# Reading a nanobody interface with a PPC domain protein

The target is a PPC domain-containing protein from Bacillota. Its site spans strands and loops, mixing charged side chains with nonpolar and aromatic patches. The binder is a 118-residue nanobody.

Target sequence: MSEVRVNYACGTPGKMIAARILPGTDLLTGLEQICDQNGVKYGAVNCFGSFSAAGYMYLVPMDAKVGAGYGDVIKQEGPIEFLSGTGIITQTDKGVTELHFHGTMCDKEGTVFGGHIVKGQCPVLTTVDVVIQEAKGVEMIRKYDEETDLTQVFVAEK

Starting nanobody: DVQLVESGGGLVQPGGSLRLSCVASGFPLRMKFVGWVRQAPGKGLEWVSEIDHEMNIRYADSVKGRFAISRDNAKNTLYLQMNRLKPEDTAVYYCARGRDPVDTFDYAGQGTQVTVSS

Backbone model:
Amino acid sequence: MSEVRVNYACGTPGKMIAARILPGTDLLTGLEQICDQNGVKYGAVNCFGSFSAAGYMYLVPMDAKVGAGYGDVIKQEGPIEFLSGTGIITQTDKGVTELHFHGTMCDKEGTVFGGHIVKGQCPVLTTVDVVIQEAKGVEMIRKYDEETDLTQVFVAEK
Amino acid sequence: DVQLVESGGGLVQPGGSLRLSCVASGFPLRMKFVGWVRQAPGKGLEWVSEIDHEMNIRYADSVKGRFAISRDNAKNTLYLQMNRLKPEDTAVYYCARGRDPVDTFDYAGQGTQVTVSS
Repeated sequence: MSEVRVNYACGTPGKMIAARILPGTDLLTGLEQICDQNGVKYGAVNCFGSFSAAGYMYLVPMDAKVGAGYGDVIKQEGPIEFLSGTGIITQTDKGVTELHFHGTMCDKEGTVFGGHIVKGQCPVLTTVDVVIQEAKGVEMIRKYDEETDLTQVFVAEK
Repeated sequence: DVQLVESGGGLVQPGGSLRLSCVASGFPLRMKFVGWVRQAPGKGLEWVSEIDHEMNIRYADSVKGRFAISRDNAKNTLYLQMNRLKPEDTAVYYCARGRDPVDTFDYAGQGTQVTVSS
């Protein structure tokens, strides 16, 4: 059986934030502002709603260390059902809040699509309803990872 | 061979605009941290802006709201739109590649001169 390779830290739940992102606001811009205004540096986000347009990327085969990378940004015109969104609240090594956020959506024909959500390209159509759960006692910092030759979230106890 | 070739510099009056280009060869820009650094006369290198493989975009405080970085994957070209230019923006601008969100670079181009003067 292959070795189980995990890196983790144990913490406790901090504050829980219930929120609504209003029409016209970019999803990730709104989420980052809520986190910053409330001092939430690490945690989880769950949300759903609708977009008037969406920009997203997904993995394609690529000549890279792990054999894959993001393709071009795909832009989808609305209306879009935002079926599910989940994200991890992280910091850069310079203390800037950045979410790692993926979403599942469907278009007016019912075709399901999604991937990595691109900041600045997903304005809310009617609402996005949100729950944010802060994680205390842990850090989630974006750092270069030699094994993947990509920036990854490093987890440590605080 | 990895190459980064900058262009688009020039002489411009304060308040003006320029658009810098950087054509990359030997690697796909979309897979790396790529960005702009500058060196004013007699000064060290100053980090200006970067874009990464997840489309995260970052700016130095001195240029926020005035400069815009972008990338065209099909042309393997990085851009820097510079608006509301000031005399303190005068520098040689270098396109650079790195592996880390800090300003550690493993390749840079030859640079393009930007001069902001009356």

All structures here are computed, and outcomes reflect predicted interface quality rather than measured affinity. Numbering runs sequentially along each chain, not by an antibody scheme. Mutations are always in the binder, and each mutant is built on and compared with the incumbent, the best design so far.

## 1. F33T/R99E

Binder Phe33 rests against target Thr151, and binder Arg99 against target Tyr144. Introduced into this binder, F33T/R99E is predicted to be neutral for binding, so the start stays. Thr33 finds no steady partner and Glu99 only grazes the tyrosine, suggesting that neither original contact is essential.

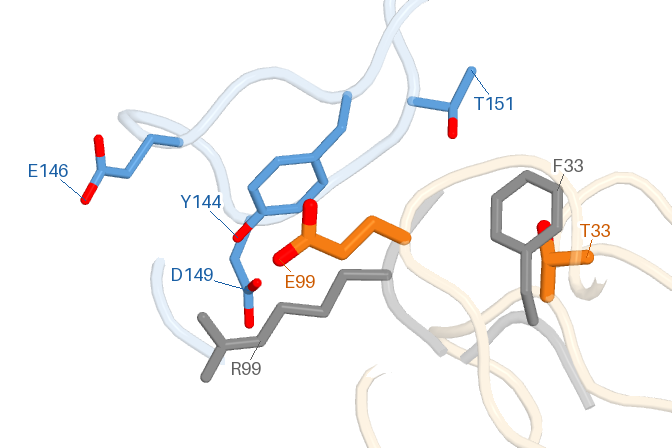
F33T/R99E near target Tyr144 and Thr151, with old side chains gray, new ones orange and target residues blue. Only one of the repeated predictions is pictured each time, with dashes for its possible hydrogen bonds; some don't hold up in repeat predictions, and the text doesn't count them.

## 2. R30L/R99K

Binder Arg30 forms a salt bridge with target Asp72, while Arg99 meets target Tyr144. According to the model, R30L/R99K likely has no effect on binding, and it is set aside. Lys99 keeps the tyrosine contact, and Leu30 settles against target Met62, where nonpolar packing may offset the lost bridge.

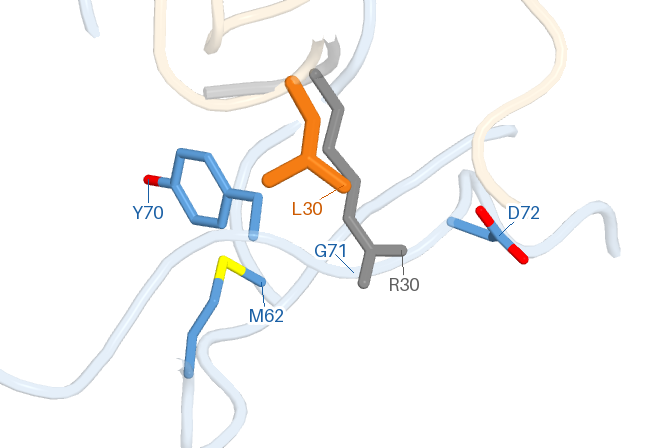
R30L beside target Met62 and Asp72.

## 3. R99W/P101F

Binder Arg99 lies against target Tyr144, and Pro101 skims target Asp93, Lys94 and Thr151. For R99W/P101F, the predicted result is parity with the incumbent, which stays. Trp99 retains the tyrosine and Phe101 presses on the aspartate and lysine, so extra aromatic bulk apparently adds little here.

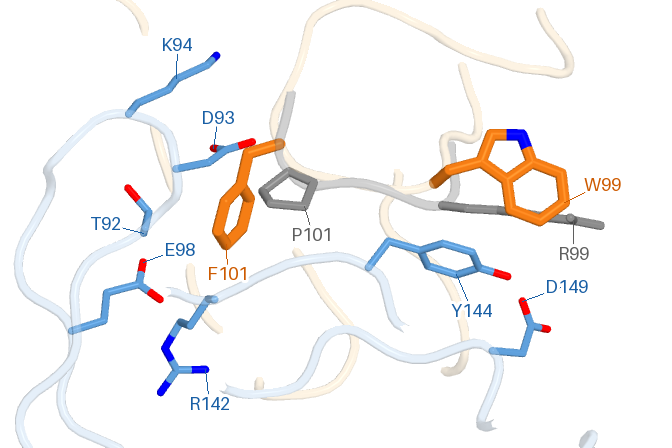
R99W/P101F with target Asp93, Lys94 and Tyr144.

## 4. R30V/R99K

This mutant replaces the binder arginines that contact target Asp72 and Tyr144. Against the incumbent, R30V/R99K is modelled as equivalent and is not kept. Lys99 holds the tyrosine, and Val30, like leucine, meets target Met62. The salt bridge again looks dispensable.

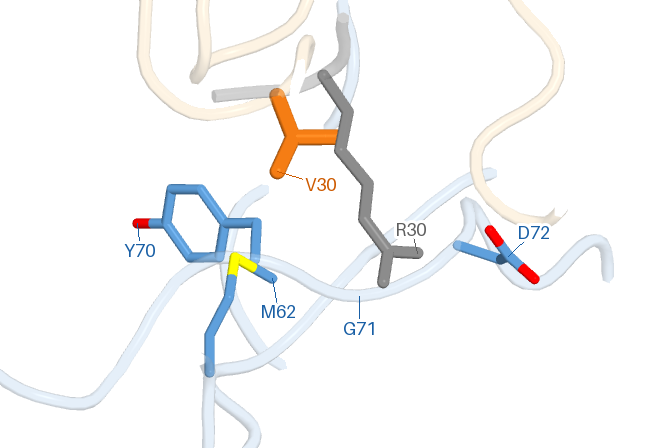
R30V beside target Met62 and Asp72.

## 5. N56D/D100G

Binder Asn56 hydrogen-bonds to target Glu98, while Asp100 touches target Tyr144 and sits near the similarly charged target Asp93. Think of N56D/D100G as neutral for predicted binding, leaving the incumbent in place. Gly100 removes one pairing of negative charges, but Asp56 creates another with the glutamate, so the effects may cancel.

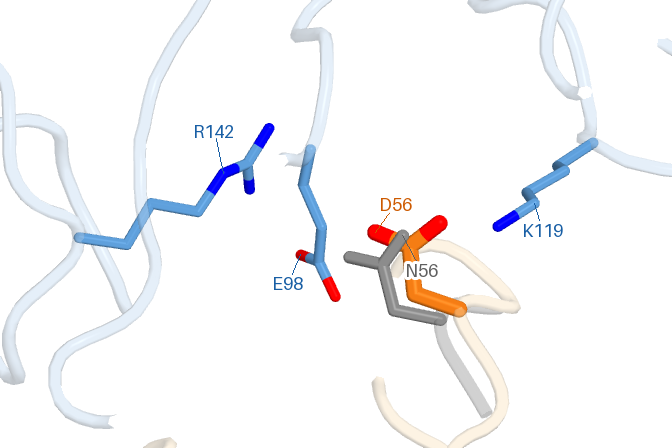
N56D near target Glu98 and Arg142.

## 6. E54L/M55D

Binder Glu54 forms a salt bridge with target Arg142 and leans on target His116. Binder Met55 nestles among target Met57, Val73 and Val118. Once E54L/M55D is made, the binder is expected to grip more loosely, and the mutant is dropped. The model cannot place it reliably. Losing the bridge or putting a charge into a nonpolar patch could each be responsible.

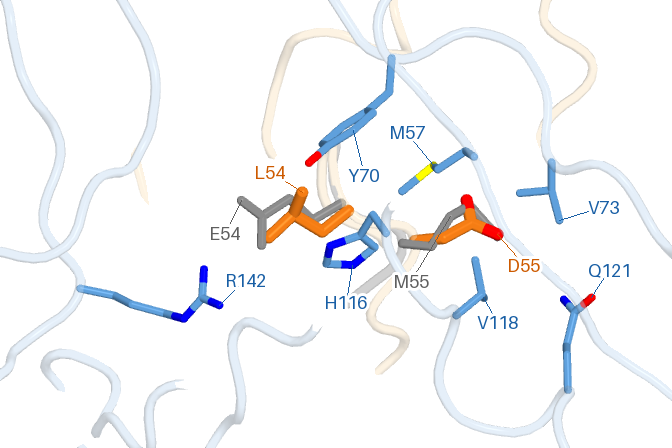
E54L/M55D among target Met57, Val73, His116, Val118 and Arg142.

## 7. M31H/R99F

Binder Met31 touches target Met62 and Gly69, and Arg99 touches target Tyr144. In this binder, M31H/R99F is a neutral change for computed binding and is not retained. His31 contacts target Met62, Ala64 and Leu150, while Phe99 keeps the tyrosine. Both rings seem to be adequate packing substitutes.

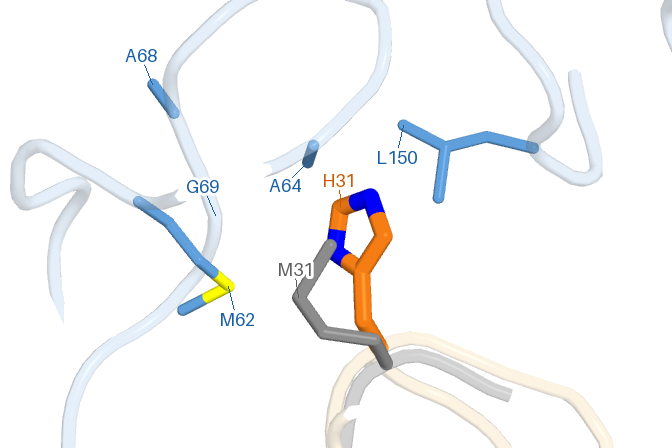
M31H among target Met62, Ala64, Gly69 and Leu150.

## 8. R30E/H53Y

Binder Arg30 pairs with target Asp72, and His53 rests on target Leu150. The model says R30E/H53Y likely diminishes binding, so the incumbent stands. No trustworthy bound arrangement emerges. Glu30 might repel the aspartate, or the larger Tyr53 might fit poorly.

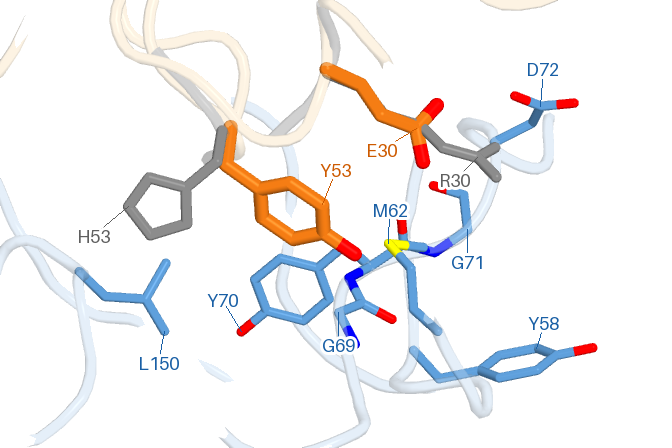
R30E/H53Y overlaid on the incumbent's pose, near target Asp72 and Leu150.

## 9. R30D/H53I

The same binder residues, facing target Asp72 and Leu150, now become aspartate and isoleucine. The predicted result is a large loss of binding, and the mutant is discarded. Its placement is again uncertain. Both this pair and the previous one combine an acid at position 30 with the removal of His53, so the two possible causes cannot be separated.

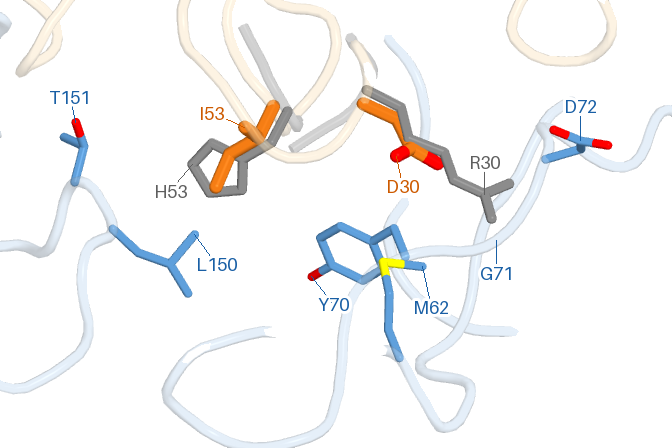
R30D/H53I overlaid on the incumbent's pose, near target Asp72, Leu150 and Thr151.

## 10. P28Q/D100N

Binder Pro28 has no steady partner, and Asp100 lies against target Tyr144, close to target Asp93. Compared with the incumbent, P28Q/D100N is predicted to bind more strongly, and it becomes the new incumbent.

Gln28 touches target Met62 and hydrogen-bonds to the backbone of target Asp63, while Asn100 only brushes target Asp93 and Lys143. The added contacts, relief of charge repulsion, or both may account for the gain.

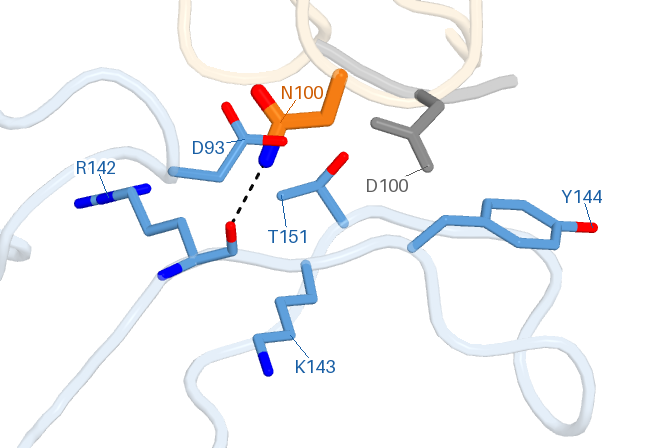
D100N near target Asp93, Lys143 and Tyr144.

## 11. R30Y/D103T

In the new incumbent, binder Arg30 rests on target Met62, and Asp103 forms a salt bridge with target Lys94. Think of R30Y/D103T as a predicted downgrade, which is not carried forward. Tyr30 keeps the methionine contact, but Thr103 hardly reaches the lysine, and binder Gln28 loses its packing and hydrogen bond. Either disruption could matter.

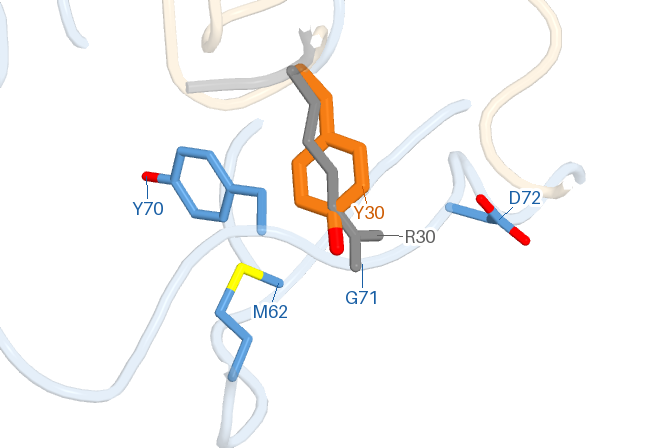
R30Y beside target Met62 and Asp72.

## 12. R30Q/P101S

Binder Arg30 contacts target Met62, while Pro101 grazes target Asp93 and Lys94. With R30Q/P101S made, the binder is expected to grip far more tightly, and both mutations join the incumbent.

Gln30 stays on the methionine, and Ser101 hydrogen-bonds to the lysine. Binder Asn100 gains a hydrogen bond to target Asp93 and packing against target Lys143, and Met31 regains target Gly69, although Gln28 loses its hydrogen bond. Replacing rigid proline may let the loop settle against these polar partners, but neither mutation is tested alone.

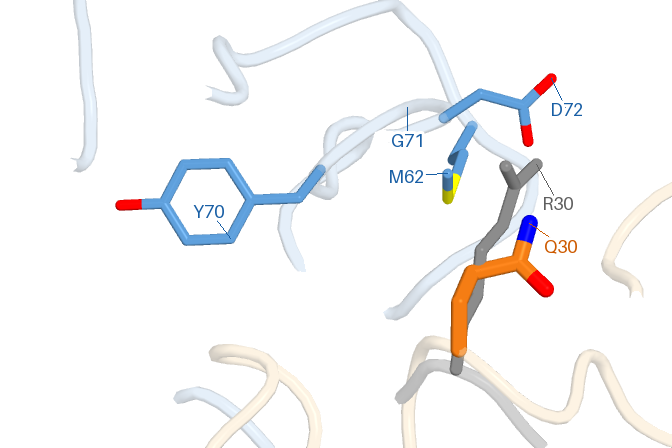
R30Q beside target Met62, Tyr70 and Asp72.

## 13. M31G/R99H

Binder Met31 covers target Met62 and Gly69. Binder Arg99 touches target Tyr144 and shares a backbone hydrogen bond with target Thr151. Introduced here, M31G/R99H is a major setback for predicted binding and is dropped.

His99 preserves both contacts, whereas Gly31 merely skims target Leu150, and binder Glu54 loses a backbone hydrogen bond with target His116. Since position 99 tolerates varied residues in earlier mutants, the missing side chain at 31 is the likelier cause.

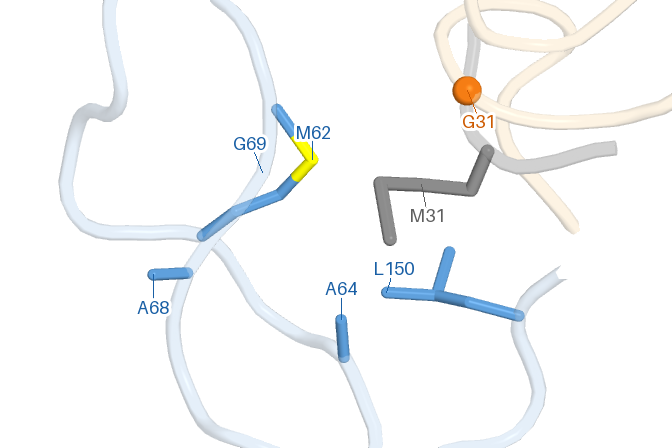
M31G among target Met62, Gly69 and Leu150.

## 14. Q28G/S101Q

Binder Gln28 now only brushes target Met62 and Asp63, while Ser101 hydrogen-bonds to target Lys94. By the model's account, Q28G/S101Q likely weakens binding, so the incumbent stays. Gly28 makes no lasting contact, and Gln101 touches the lysine without the hydrogen bond. Serine's short reach may suit that bond, though the glycine could also contribute.

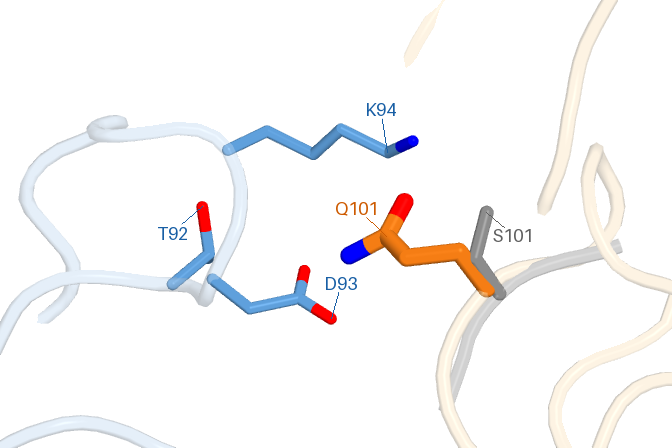
S101Q beside target Thr92, Asp93 and Lys94.

## 15. E54Y/R58Y

Binder Glu54 and Arg58 form salt bridges with target Arg142 and Glu98, respectively. For E54Y/R58Y, the computed result is a loss of binding, and the incumbent remains. Tyr54 lies against target Tyr70, His100, His116 and Arg142, and Tyr58 hydrogen-bonds to the target glutamate. These contacts apparently fail to replace the charge pairs.

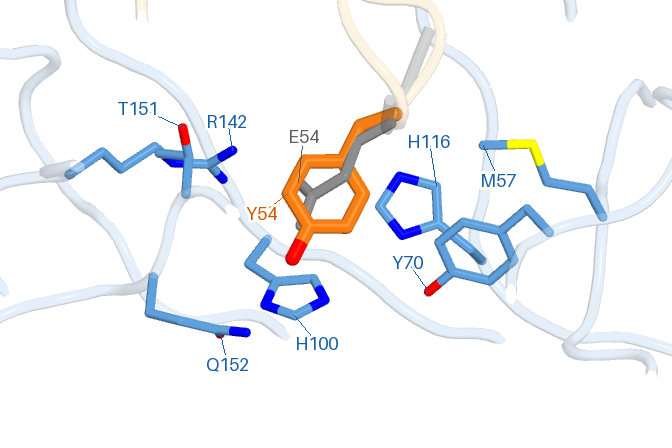
E54Y among target Tyr70, His100, His116 and Arg142.

## 16. N56S/R58K

Binder Asn56 and Arg58 both engage target Glu98, through a hydrogen bond and a salt bridge. Set against the incumbent, N56S/R58K is predicted to be equivalent and is not adopted. Ser56 and Lys58 reproduce those interactions, suggesting that chemistry matters more here than exact shape.

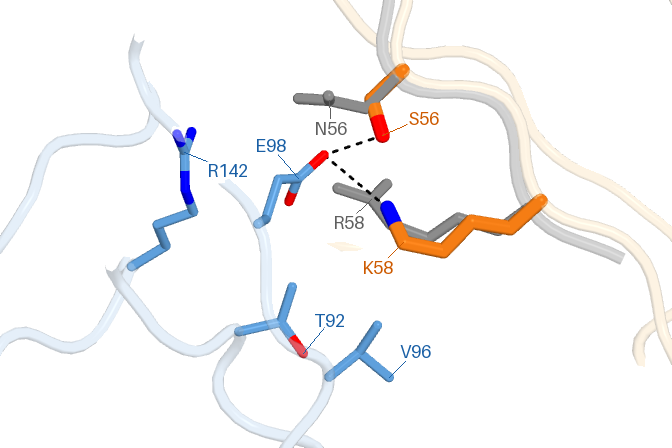
N56S/R58K around target Glu98.

## 17. K32R/D52Y

Binder Lys32 forms a salt bridge with target Asp149, and Asp52 sits near another acid, target Glu98. Think of K32R/D52Y as a steep downgrade in predicted binding, and one that is left behind. No dependable structure is available to explain it. Tyr52 may crowd the interface, or Arg32 may disturb the bridge.

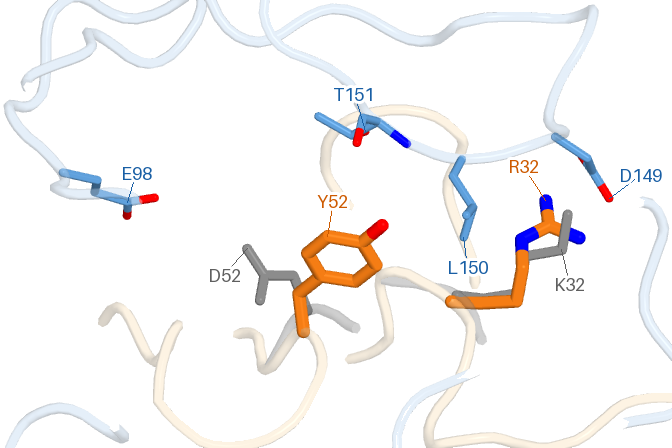
K32R/D52Y overlaid on the incumbent's pose, near target Glu98 and Asp149.

## 18. R99T/N100K

Binder Arg99 contacts target Tyr144 and Thr151. Binder Asn100 hydrogen-bonds to target Asp93, Thr151 and the Arg142 backbone, and rests on target Lys143. Once R99T/N100K is made, the modelled grip loosens, so the incumbent holds. Thr99 keeps the old contacts, while Lys100 trades asparagine's network for a salt bridge to the aspartate, probably a poor exchange.

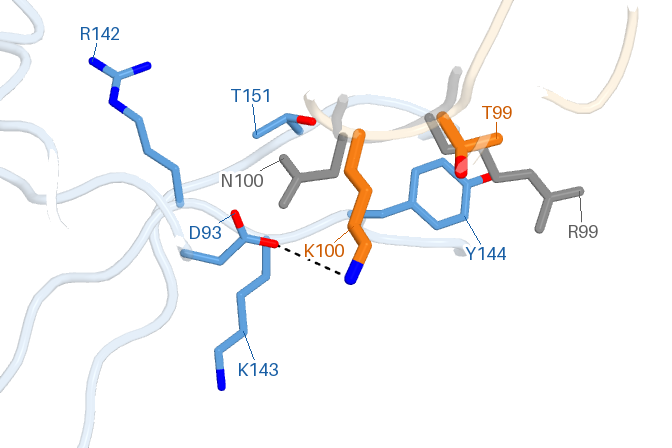
R99T/N100K near target Asp93, Arg142, Tyr144 and Thr151.

## The resulting design

The best design overall is mutant 12, carrying P28Q/R30Q/D100N/P101S. Its predicted binding is far better than the start's, with moderate confidence in the modelled interface.

Final nanobody: DVQLVESGGGLVQPGGSLRLSCVASGFQLQMKFVGWVRQAPGKGLEWVSEIDHEMNIRYADSVKGRFAISRDNAKNTLYLQMNRLKPEDTAVYYCARGRNSVDTFDYAGQGTQVTVSS

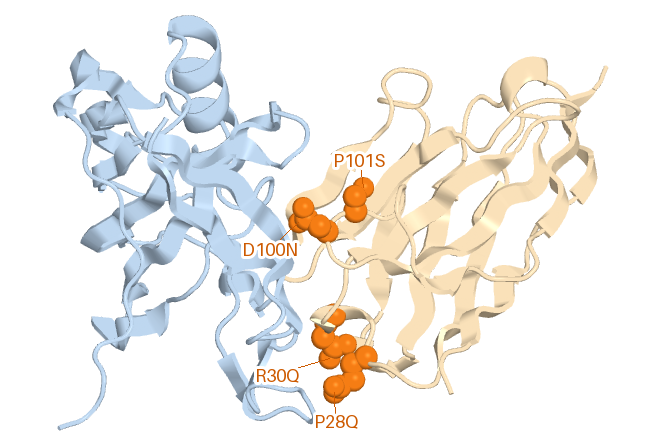
The final complex, with the target pale blue, the binder pale orange and side chains that differ from the start as orange spheres.

## What this target wants

Because mutations come in pairs, preferences at single positions are inferences. The predictions favor complementary charges: binder Lys32, Glu54 and Asp103 opposite target Asp149, Arg142 and Lys94, and arginine or lysine at 58 opposite target Glu98. They also favor a substantial side chain at binder position 31 against target Met62, Met55 in the target's nonpolar patch, and His53 against target Leu150 and Thr151.

Near target Asp93 and Lys94, the best design uses compact, uncharged hydrogen bonders, Asn100 and Ser101, accompanied by glutamines at 28 and 30 across the site. Binder positions 33, 56 and 99 appear more forgiving.

The predictions argue against mutants with acids at binder positions 30 or 55, glycine at 31, tyrosine at 52, long side chains replacing Asn100 or Ser101, or uncharged replacements for the salt bridges at 54, 58 and 103.